Client: My target is a helix-turn-helix transcriptional regulator from Treponema, possibly just one domain of it. The site is a largely helical stretch near its C-terminus.

Target sequence: MQARKIIGYYFNRIISKMGFRENLRNELDFQDLQTKELAQKTGINKRTLDGYLAKNGNEPTVGNAVKIAQVLGVSVEYLTTGKDSEFSGENLSQEMILFHKYRSFVNKIEKLPQDAKKCMDFLVEKLGN

Starting minibinder: MSFDEEEEGPIAALRQSPPDIVLEFLSEVVDHLLAHRFESEDDVLAAVGRQLVDFVRRERRRQ

Computed backbone of the complex, before any changes:
Amino acid sequence: MQARKIIGYYFNRIISKMGFRENLRNELDFQDLQTKELAQKTGINKRTLDGYLAKNGNEPTVGNAVKIAQVLGVSVEYLTTGKDSEFSGENLSQEMILFHKYRSFVNKIEKLPQDAKKCMDFLVEKLGN
Amino acid sequence: MSFDEEEEGPIAALRQSPPDIVLEFLSEVVDHLLAHRFESEDDVLAAVGRQLVDFVRRERRRQ
Repeated sequence: MQARKIIGYYFNRIISKMGFRENLRNELDFQDLQTKELAQKTGINKRTLDGYLAKNGNEPTVGNAVKIAQVLGVSVEYLTTGKDSEFSGENLSQEMILFHKYRSFVNKIEKLPQDAKKCMDFLVEKLGN
Repeated sequence: MSFDEEEEGPIAALRQSPPDIVLEFLSEVVDHLLAHRFESEDDVLAAVGRQLVDFVRRERRRQ
């Protein structure tokens, strides 16, 4: 439980320091979801979604941001708060490294045998107490 | 399931550590558990305990 809380803390810190484009791209990559699939699930035209992901892309409408957030299972605030990217590129690079560690950690835990998973849950609970 | 007395100090130290240090520790533990086979939950717990003590000792030496 506490490992998921710690991991969520780092994930939220990284995402909230990035813009909507970066947050959306990272979330699609995390969920292994293609833009085509997101378009099908949200009802938003794929070309419109591709526009949000482009380097010089448009900001989403509030309605489209809500639809995207609902399909992805995240808050609109999580996707959009990256407009508060007040941090330097150095901070951004550090947080991208932490983001990769977070994803690697989650993937590795899923590969553990059940008894090792139980011990990891116990360890995480101890660290969070 | 419980740690012995020798793990309690290192646990307290990690509770006060920055989250990136805690994540580094957890990643090392997971790597170790993936690299080895254990016969019981007690053997896994013992290995985790050793990783914990060793990690905290390394962190203290960095100061």

How should I read the outcomes?

Consultant: Structures and binding outcomes alike are computed estimates, and none has been measured. Each trial changes the binder and is compared with the parent sequence, the best design so far.

Client: The first trial is R15E/L26F/S27A. R15 hydrogen-bonds to the target's K126 backbone, L26 rests on its F105 and L123, and S27 grazes F105.

Consultant: Predicted binding is far weaker. No reliable bound arrangement emerges, so the cause is uncertain.

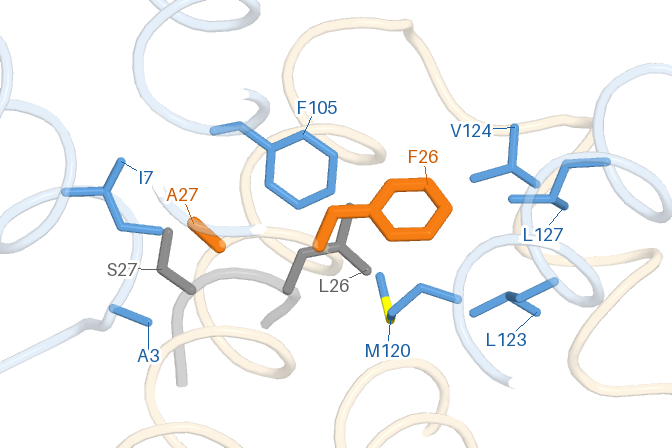
L26F and S27A near target F105, M120 and L123, with old side chains gray, new ones orange and target residues blue. The close-ups each come from a single predicted structure, whose polar contacts are dashed; the description keeps to bonds found in a majority of the models.

Client: What about R15E/V29F/L33I? Besides R15, this replaces V29, against target M120 and L123, and L33, against A116 and M120.

Consultant: It falls far behind in the prediction, again without a dependable placement. Both trials reverse the charge at position 15, but neither isolates that change.

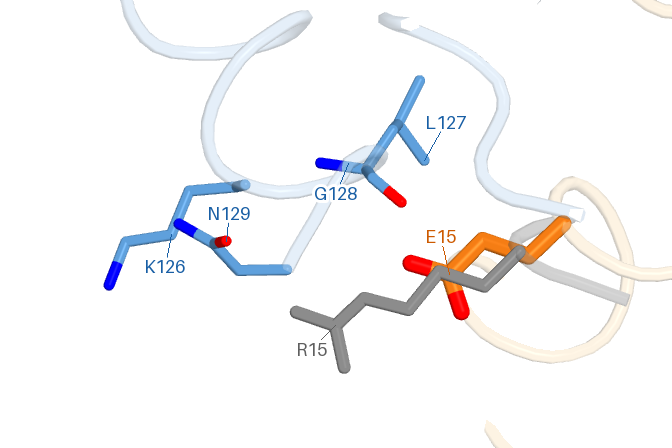
R15E beside target K126, L127 and N129.

Client: And P19V/D20K? P19 has no consistent partner, and D20 brushes target L98.

Consultant: Computed binding goes down. V19 reaches target I6 and K20 meets L98, while binder L23 loses F105. The added peripheral contacts may not make up for that loss.

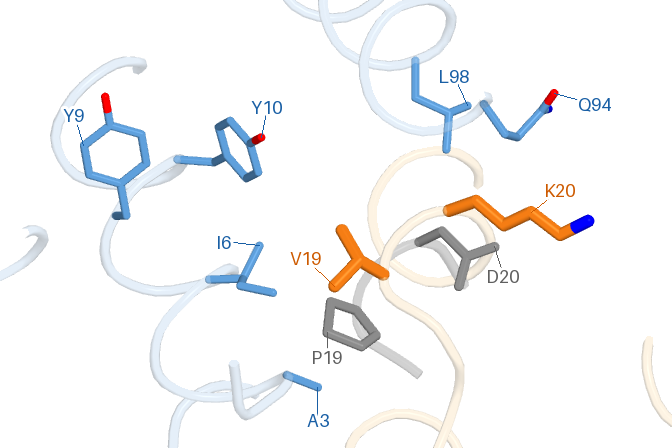
P19V and D20K near target I6 and L98.

Client: In L23A/L26R, the old leucines touch target Y102, F105 and L123.

Consultant: This is predicted to destabilize the complex greatly, and the binder's placement becomes uncertain. Shrinking one leucine and charging the other plausibly spoils a hydrophobic patch.

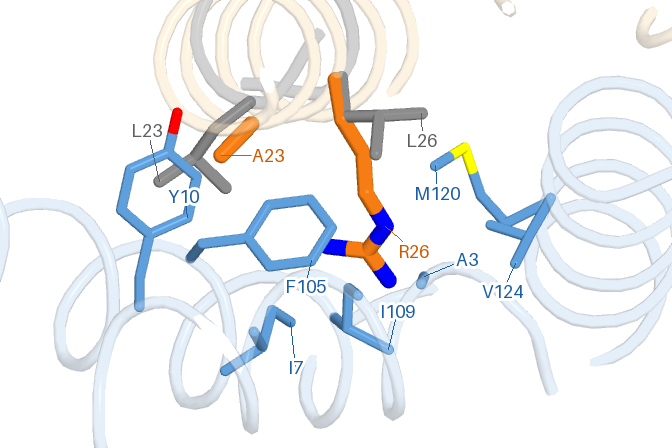
L23A and L26R overlaid on the earlier pose, near target F105, M120 and V124.

Client: How about S27N/L45M? S27 only skims target F105, and L45 lies against F122.

Consultant: The pair is expected to enhance affinity and becomes the parent sequence. N27 rests on target F105 and hydrogen-bonds to the K101 and F105 backbone, as well as to S104 and K108. M45 spans C119 and F122. Asparagine's amide reaches farther than serine's hydroxyl and both donates and accepts hydrogen bonds, which probably helps, though methionine may contribute too.

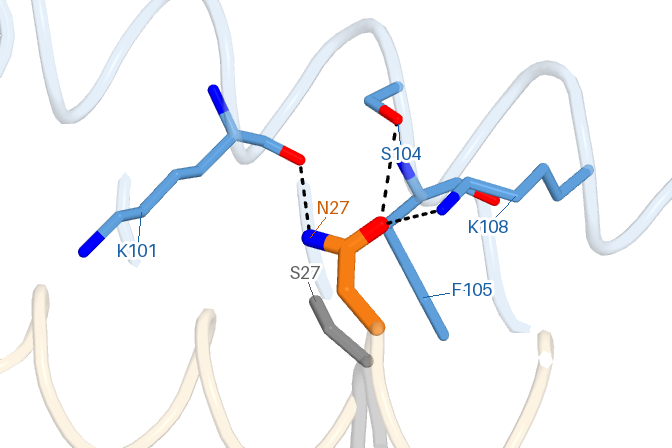
S27N among target K101, S104, F105 and K108.

Client: Then L26F/V30I? L26 touches target F105 and L123, and V30 touches F105, K108 and M120.

Consultant: Computed binding drops sharply. F26 adds target I7, M120, V124 and L127, and I30 adds L112, but binder L23 loses L98 and K101, and F25 loses L127. The extra bulk may push neighbors out of place.

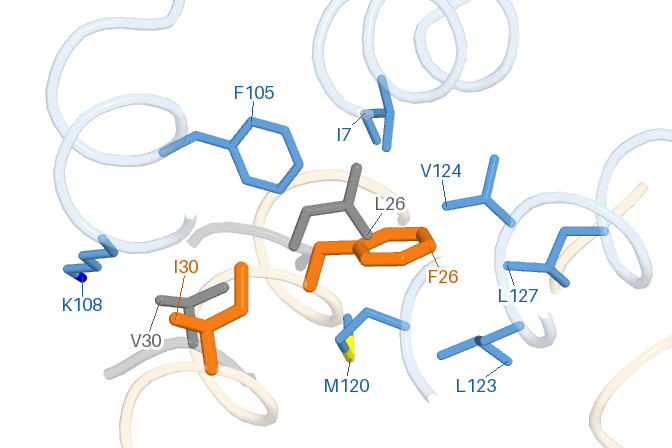
L26F and V30I near target F105, K108, M120 and L123.

Client: Consider R15L/E24L. R15 bonds to the target's K126 backbone, close to its positive charge, and touches L127 and N129. E24 grazes K101.

Consultant: Predicted binding is weaker. L15 keeps only target L127, L24 finds no regular partner, and binder N27 loses its bonds to the target backbone. Losing hydrogen bonds may outweigh any relief from charge repulsion.

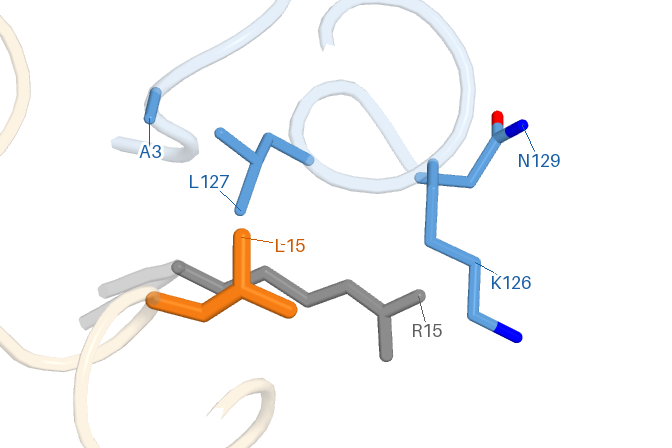
R15L beside target K126, L127 and N129.

Client: What of F3V/L23Y/M45Y? F3 covers target F122, L123 and K126; L23 meets L98, K101 and Y102; M45 meets C119 and F122.

Consultant: The variant comes out behind in the prediction. Y23 trades target L98 for F105 and bonds to the K101 backbone, and Y45 keeps methionine's partners. However, V3 and binder M1 both lose contact, suggesting that the aromatic ring at 3 helps hold the binder's N-terminal loop down.

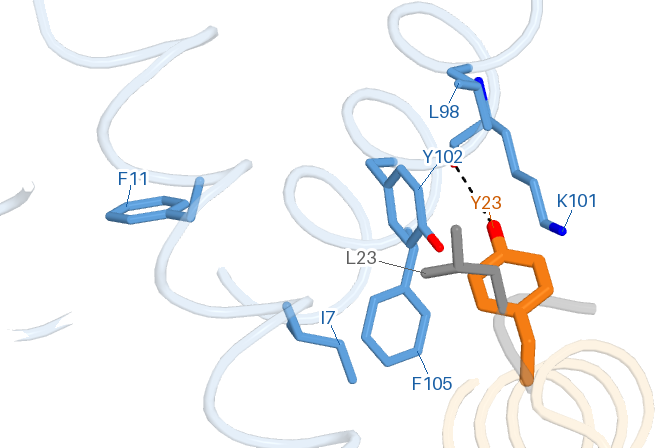
L23Y near target L98, K101, Y102 and F105.

Client: And L14A/D31N? L14 leans on target L127, and D31 forms a salt bridge with K108.

Consultant: They are expected to reduce affinity substantially, and no trustworthy complex is modelled. Alanine has less hydrophobic reach and asparagine lacks the charge, so either could be responsible.

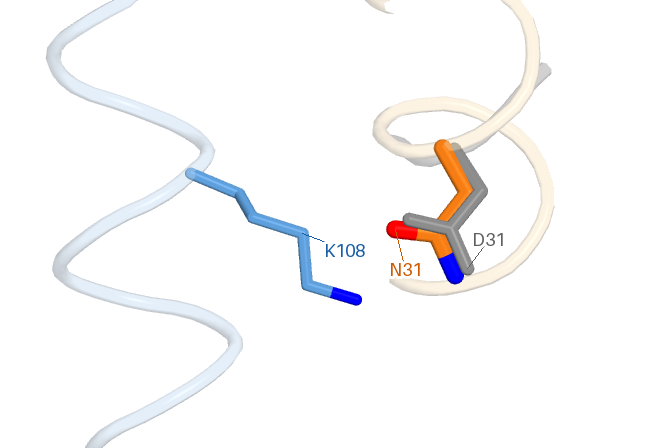
D31N overlaid on the earlier pose, beside target K108.

Client: In P19W/V22M, the old residues only brush target L98 and L127, respectively.

Consultant: Predicted binding is much weaker, with no settled placement. Those light contacts don't explain such a large effect.

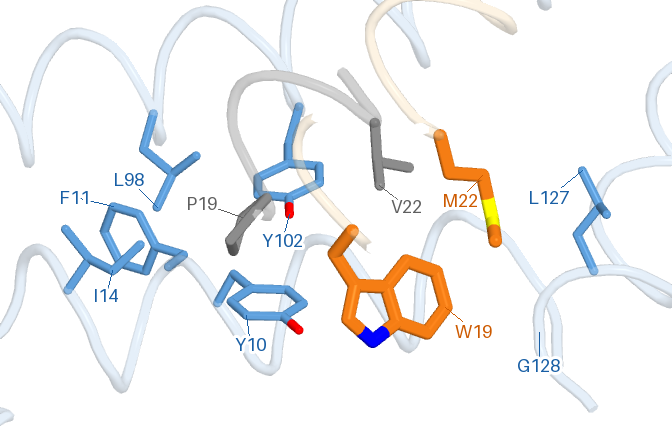
P19W and V22M near target I14, L98 and L127.

Client: How does E24W/V29L fare? E24 skims target K101, and V29 sits against M120 and L123.

Consultant: Computed binding goes down. W24 has no lasting partner and L29 keeps only target M120, while binder L23 and F25 also shed contacts. Leucine's different shape may disturb the fit, and tryptophan cannot pair with a lysine as an acid can.

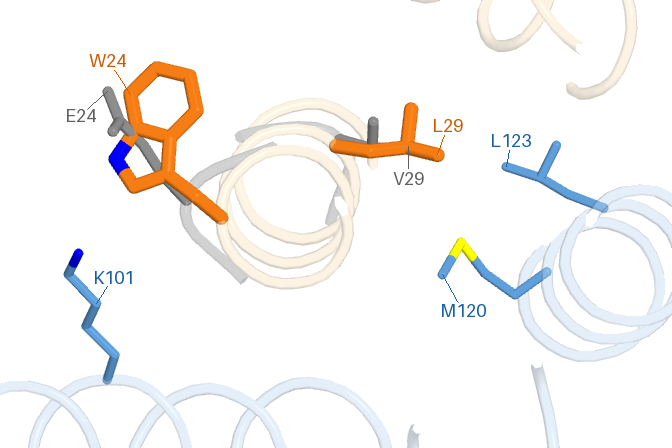
E24W and V29L near target K101, M120 and L123.

Client: What about M1Y/L26M? M1 touches target K118, C119 and F122, while L26 touches F105 and L123.

Consultant: The variant lands far behind in the prediction. Both new residues keep the same partners, so contacts offer no explanation. Still, each substitution at 26 has accompanied a large loss, hinting that leucine's shape matters.

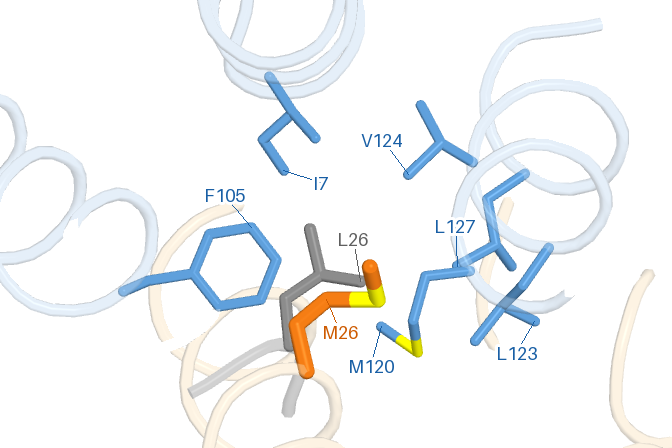
L26M among target F105, M120, L123 and V124.

Client: Take V29A/L33F. V29 meets target M120 and L123, and L33 now meets L112 and M120.

Consultant: This is predicted to destabilize the complex severely. A29 loses target L123, F33 exchanges L112 for A116 and C119, and binder V44 loses A116. A larger ring apparently cannot make up for a smaller neighbor and may crowd V44.

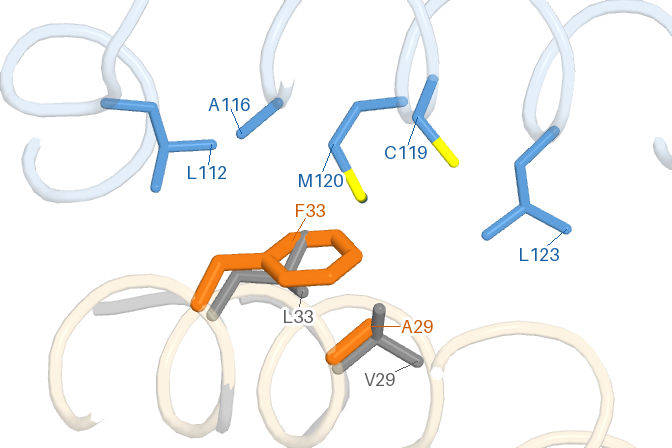
V29A and L33F near target A116, C119, M120 and L123.

Client: And V22R/E24D/V30A? V22 grazes target L127, E24 grazes K101, and V30 contacts F105, K108 and M120.

Consultant: Predicted binding is stronger, so all three enter the parent sequence. R22 still just brushes target L127, but D24 forms a salt bridge with K101. A30 gives up M120, while binder L26 gains V124 and L127. The shorter acid may be better placed, and alanine may let the helix settle closer, though their effects cannot be separated.

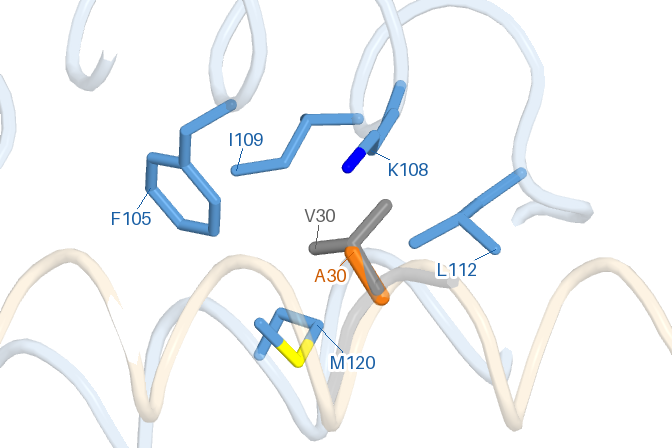
V30A near target F105, K108 and M120.

Client: What happens with P10A/V44T/M45L? P10 has no regular partner, V44 touches target C119, and M45 touches C119 and F122.

Consultant: Computed binding is about unchanged, and the parent sequence stays. T44 keeps target C119, L45 keeps only F122, and binder L33 loses M120. A10 makes no steady contact, but binder E8 gains a salt bridge with target K126, and I11 reaches K126 and L127. Gains and losses may cancel.

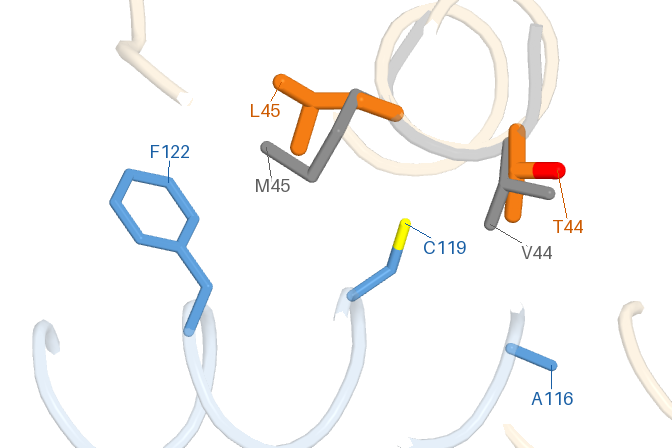
V44T and M45L near target A116, C119 and F122, with the old binder overlaid on the new pose.

Client: Then L23I/V44N? L23 lies against target K101 and Y102, and V44 against C119.

Consultant: They are expected to reduce affinity greatly. The binder shifts: I23 adds target F105, but N44 and binder M1 lose their hold. A polar amide may suit the surface at C119 poorly, and isoleucine's branching could also alter the fit.

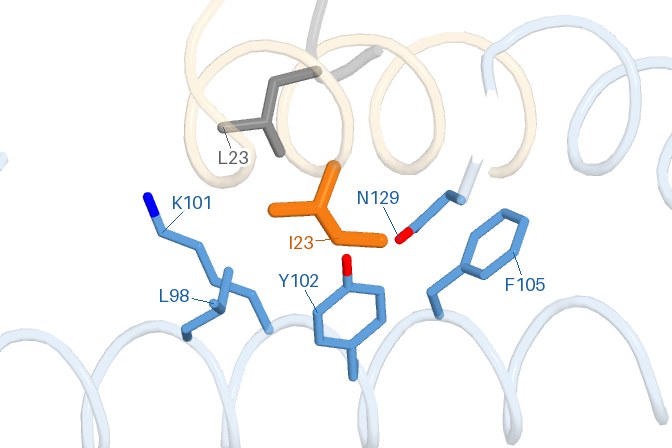
L23I near target K101, Y102 and F105, with the old binder overlaid on the new pose.

Client: How about P10A/D54R? Neither old residue consistently touches the target.

Consultant: The pair comes out ahead in the prediction and joins the parent sequence. Neither new residue has a steady partner, but binder E8 again pairs with target K126, and I11 again reaches K126 and L127. P10A is common to both trials, so replacing proline with helix-friendly alanine probably repositions the first helix. R54 may also contribute.

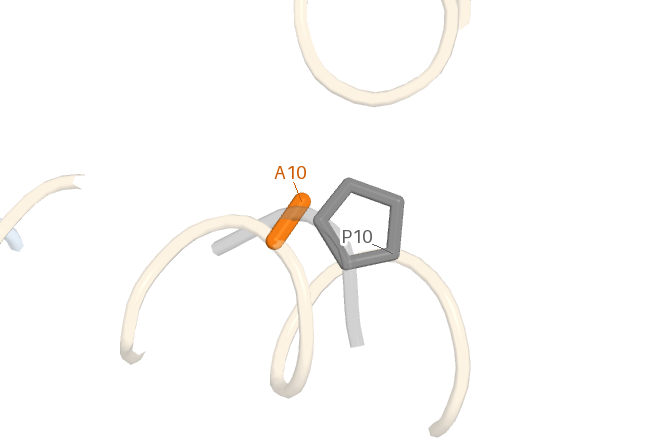
P10A, with no target residue close enough to be drawn.

Client: And A30E/L34V? A30 touches target F105 and K108, and L34 touches K108, K111 and L112.

Consultant: Predicted binding is weaker. E30 gains a salt bridge with target K108 and a bond to the I109 backbone, but V34 merely skims L112, and binder D31 rests less closely on K108. Valine is probably too short, and glutamate may compete with D31.

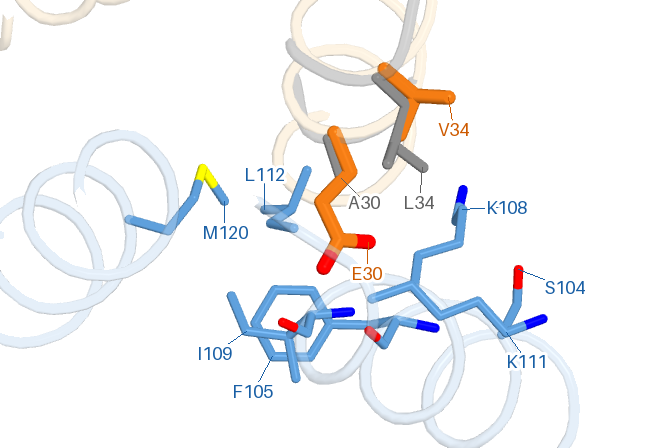
A30E and L34V near target K108, I109, K111 and L112.

Client: What about F25W/L33Y? F25 covers target L123 and L127, and L33 touches M120.

Consultant: Computed binding falls steeply. W25 keeps the same partners and Y33 adds target L112 and A116, while binder L26 loses L123 and V44 loses A116. As with F33, a ring may displace its neighbors.

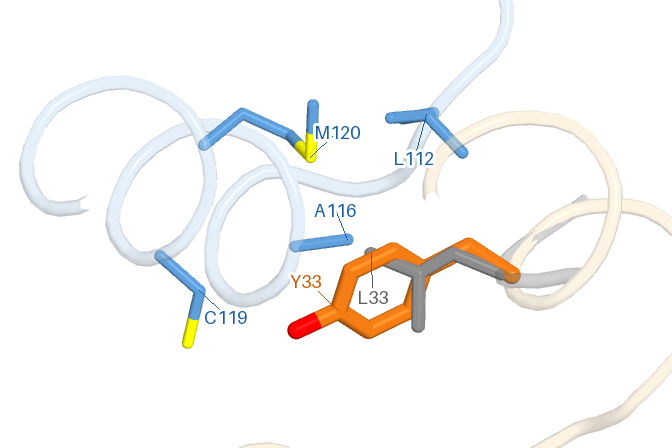
L33Y near target L112, A116, C119 and M120.

Client: Which design is best overall?

Consultant: The one carrying P10A/V22R/E24D/S27N/V30A/L45M/D54R. Its predicted binding is far stronger than the starting design's, and its interface is modelled with confidence.

Final sequence: MSFDEEEEGAIAALRQSPPDIRLDFLNEVADHLLAHRFESEDDVMAAVGRQLVRFVRRERRRQ

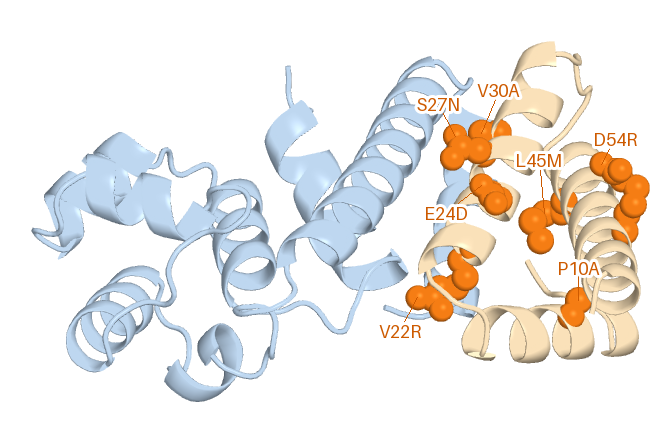
The final complex, with the target pale blue, the binder pale orange and side chains that differ from the start as orange spheres.

Client: So what does this target want from a binder?

Consultant: The predictions favor a closely fitted hydrophobic face on the binder's second helix. L23, F25, L26, V29, L33 and L34 cover target Y102, F105, L112, M120, L123 and L127, with a small alanine at 30. Binder M1, F3, V44 and M45 extend that face around target C119 and F122, while I11 and L14 cover L127.

Around it, they favor polar groups matched to the target's lysines and backbone: acids at binder 8, 24 and 31 for target K126, K101 and K108, asparagine at 27 for its hydrogen bonds, and arginine at 15 for the K126 backbone. Alanine at 10 seems to help indirectly.

Because the changes came in groups, these preferences are inferences. The predictions argue against replacing L26, putting rings at 33, enlarging 30, shortening 3 or 34, or placing an amide at 44. Extra contacts from a bigger side chain often came at the expense of its neighbors' fit.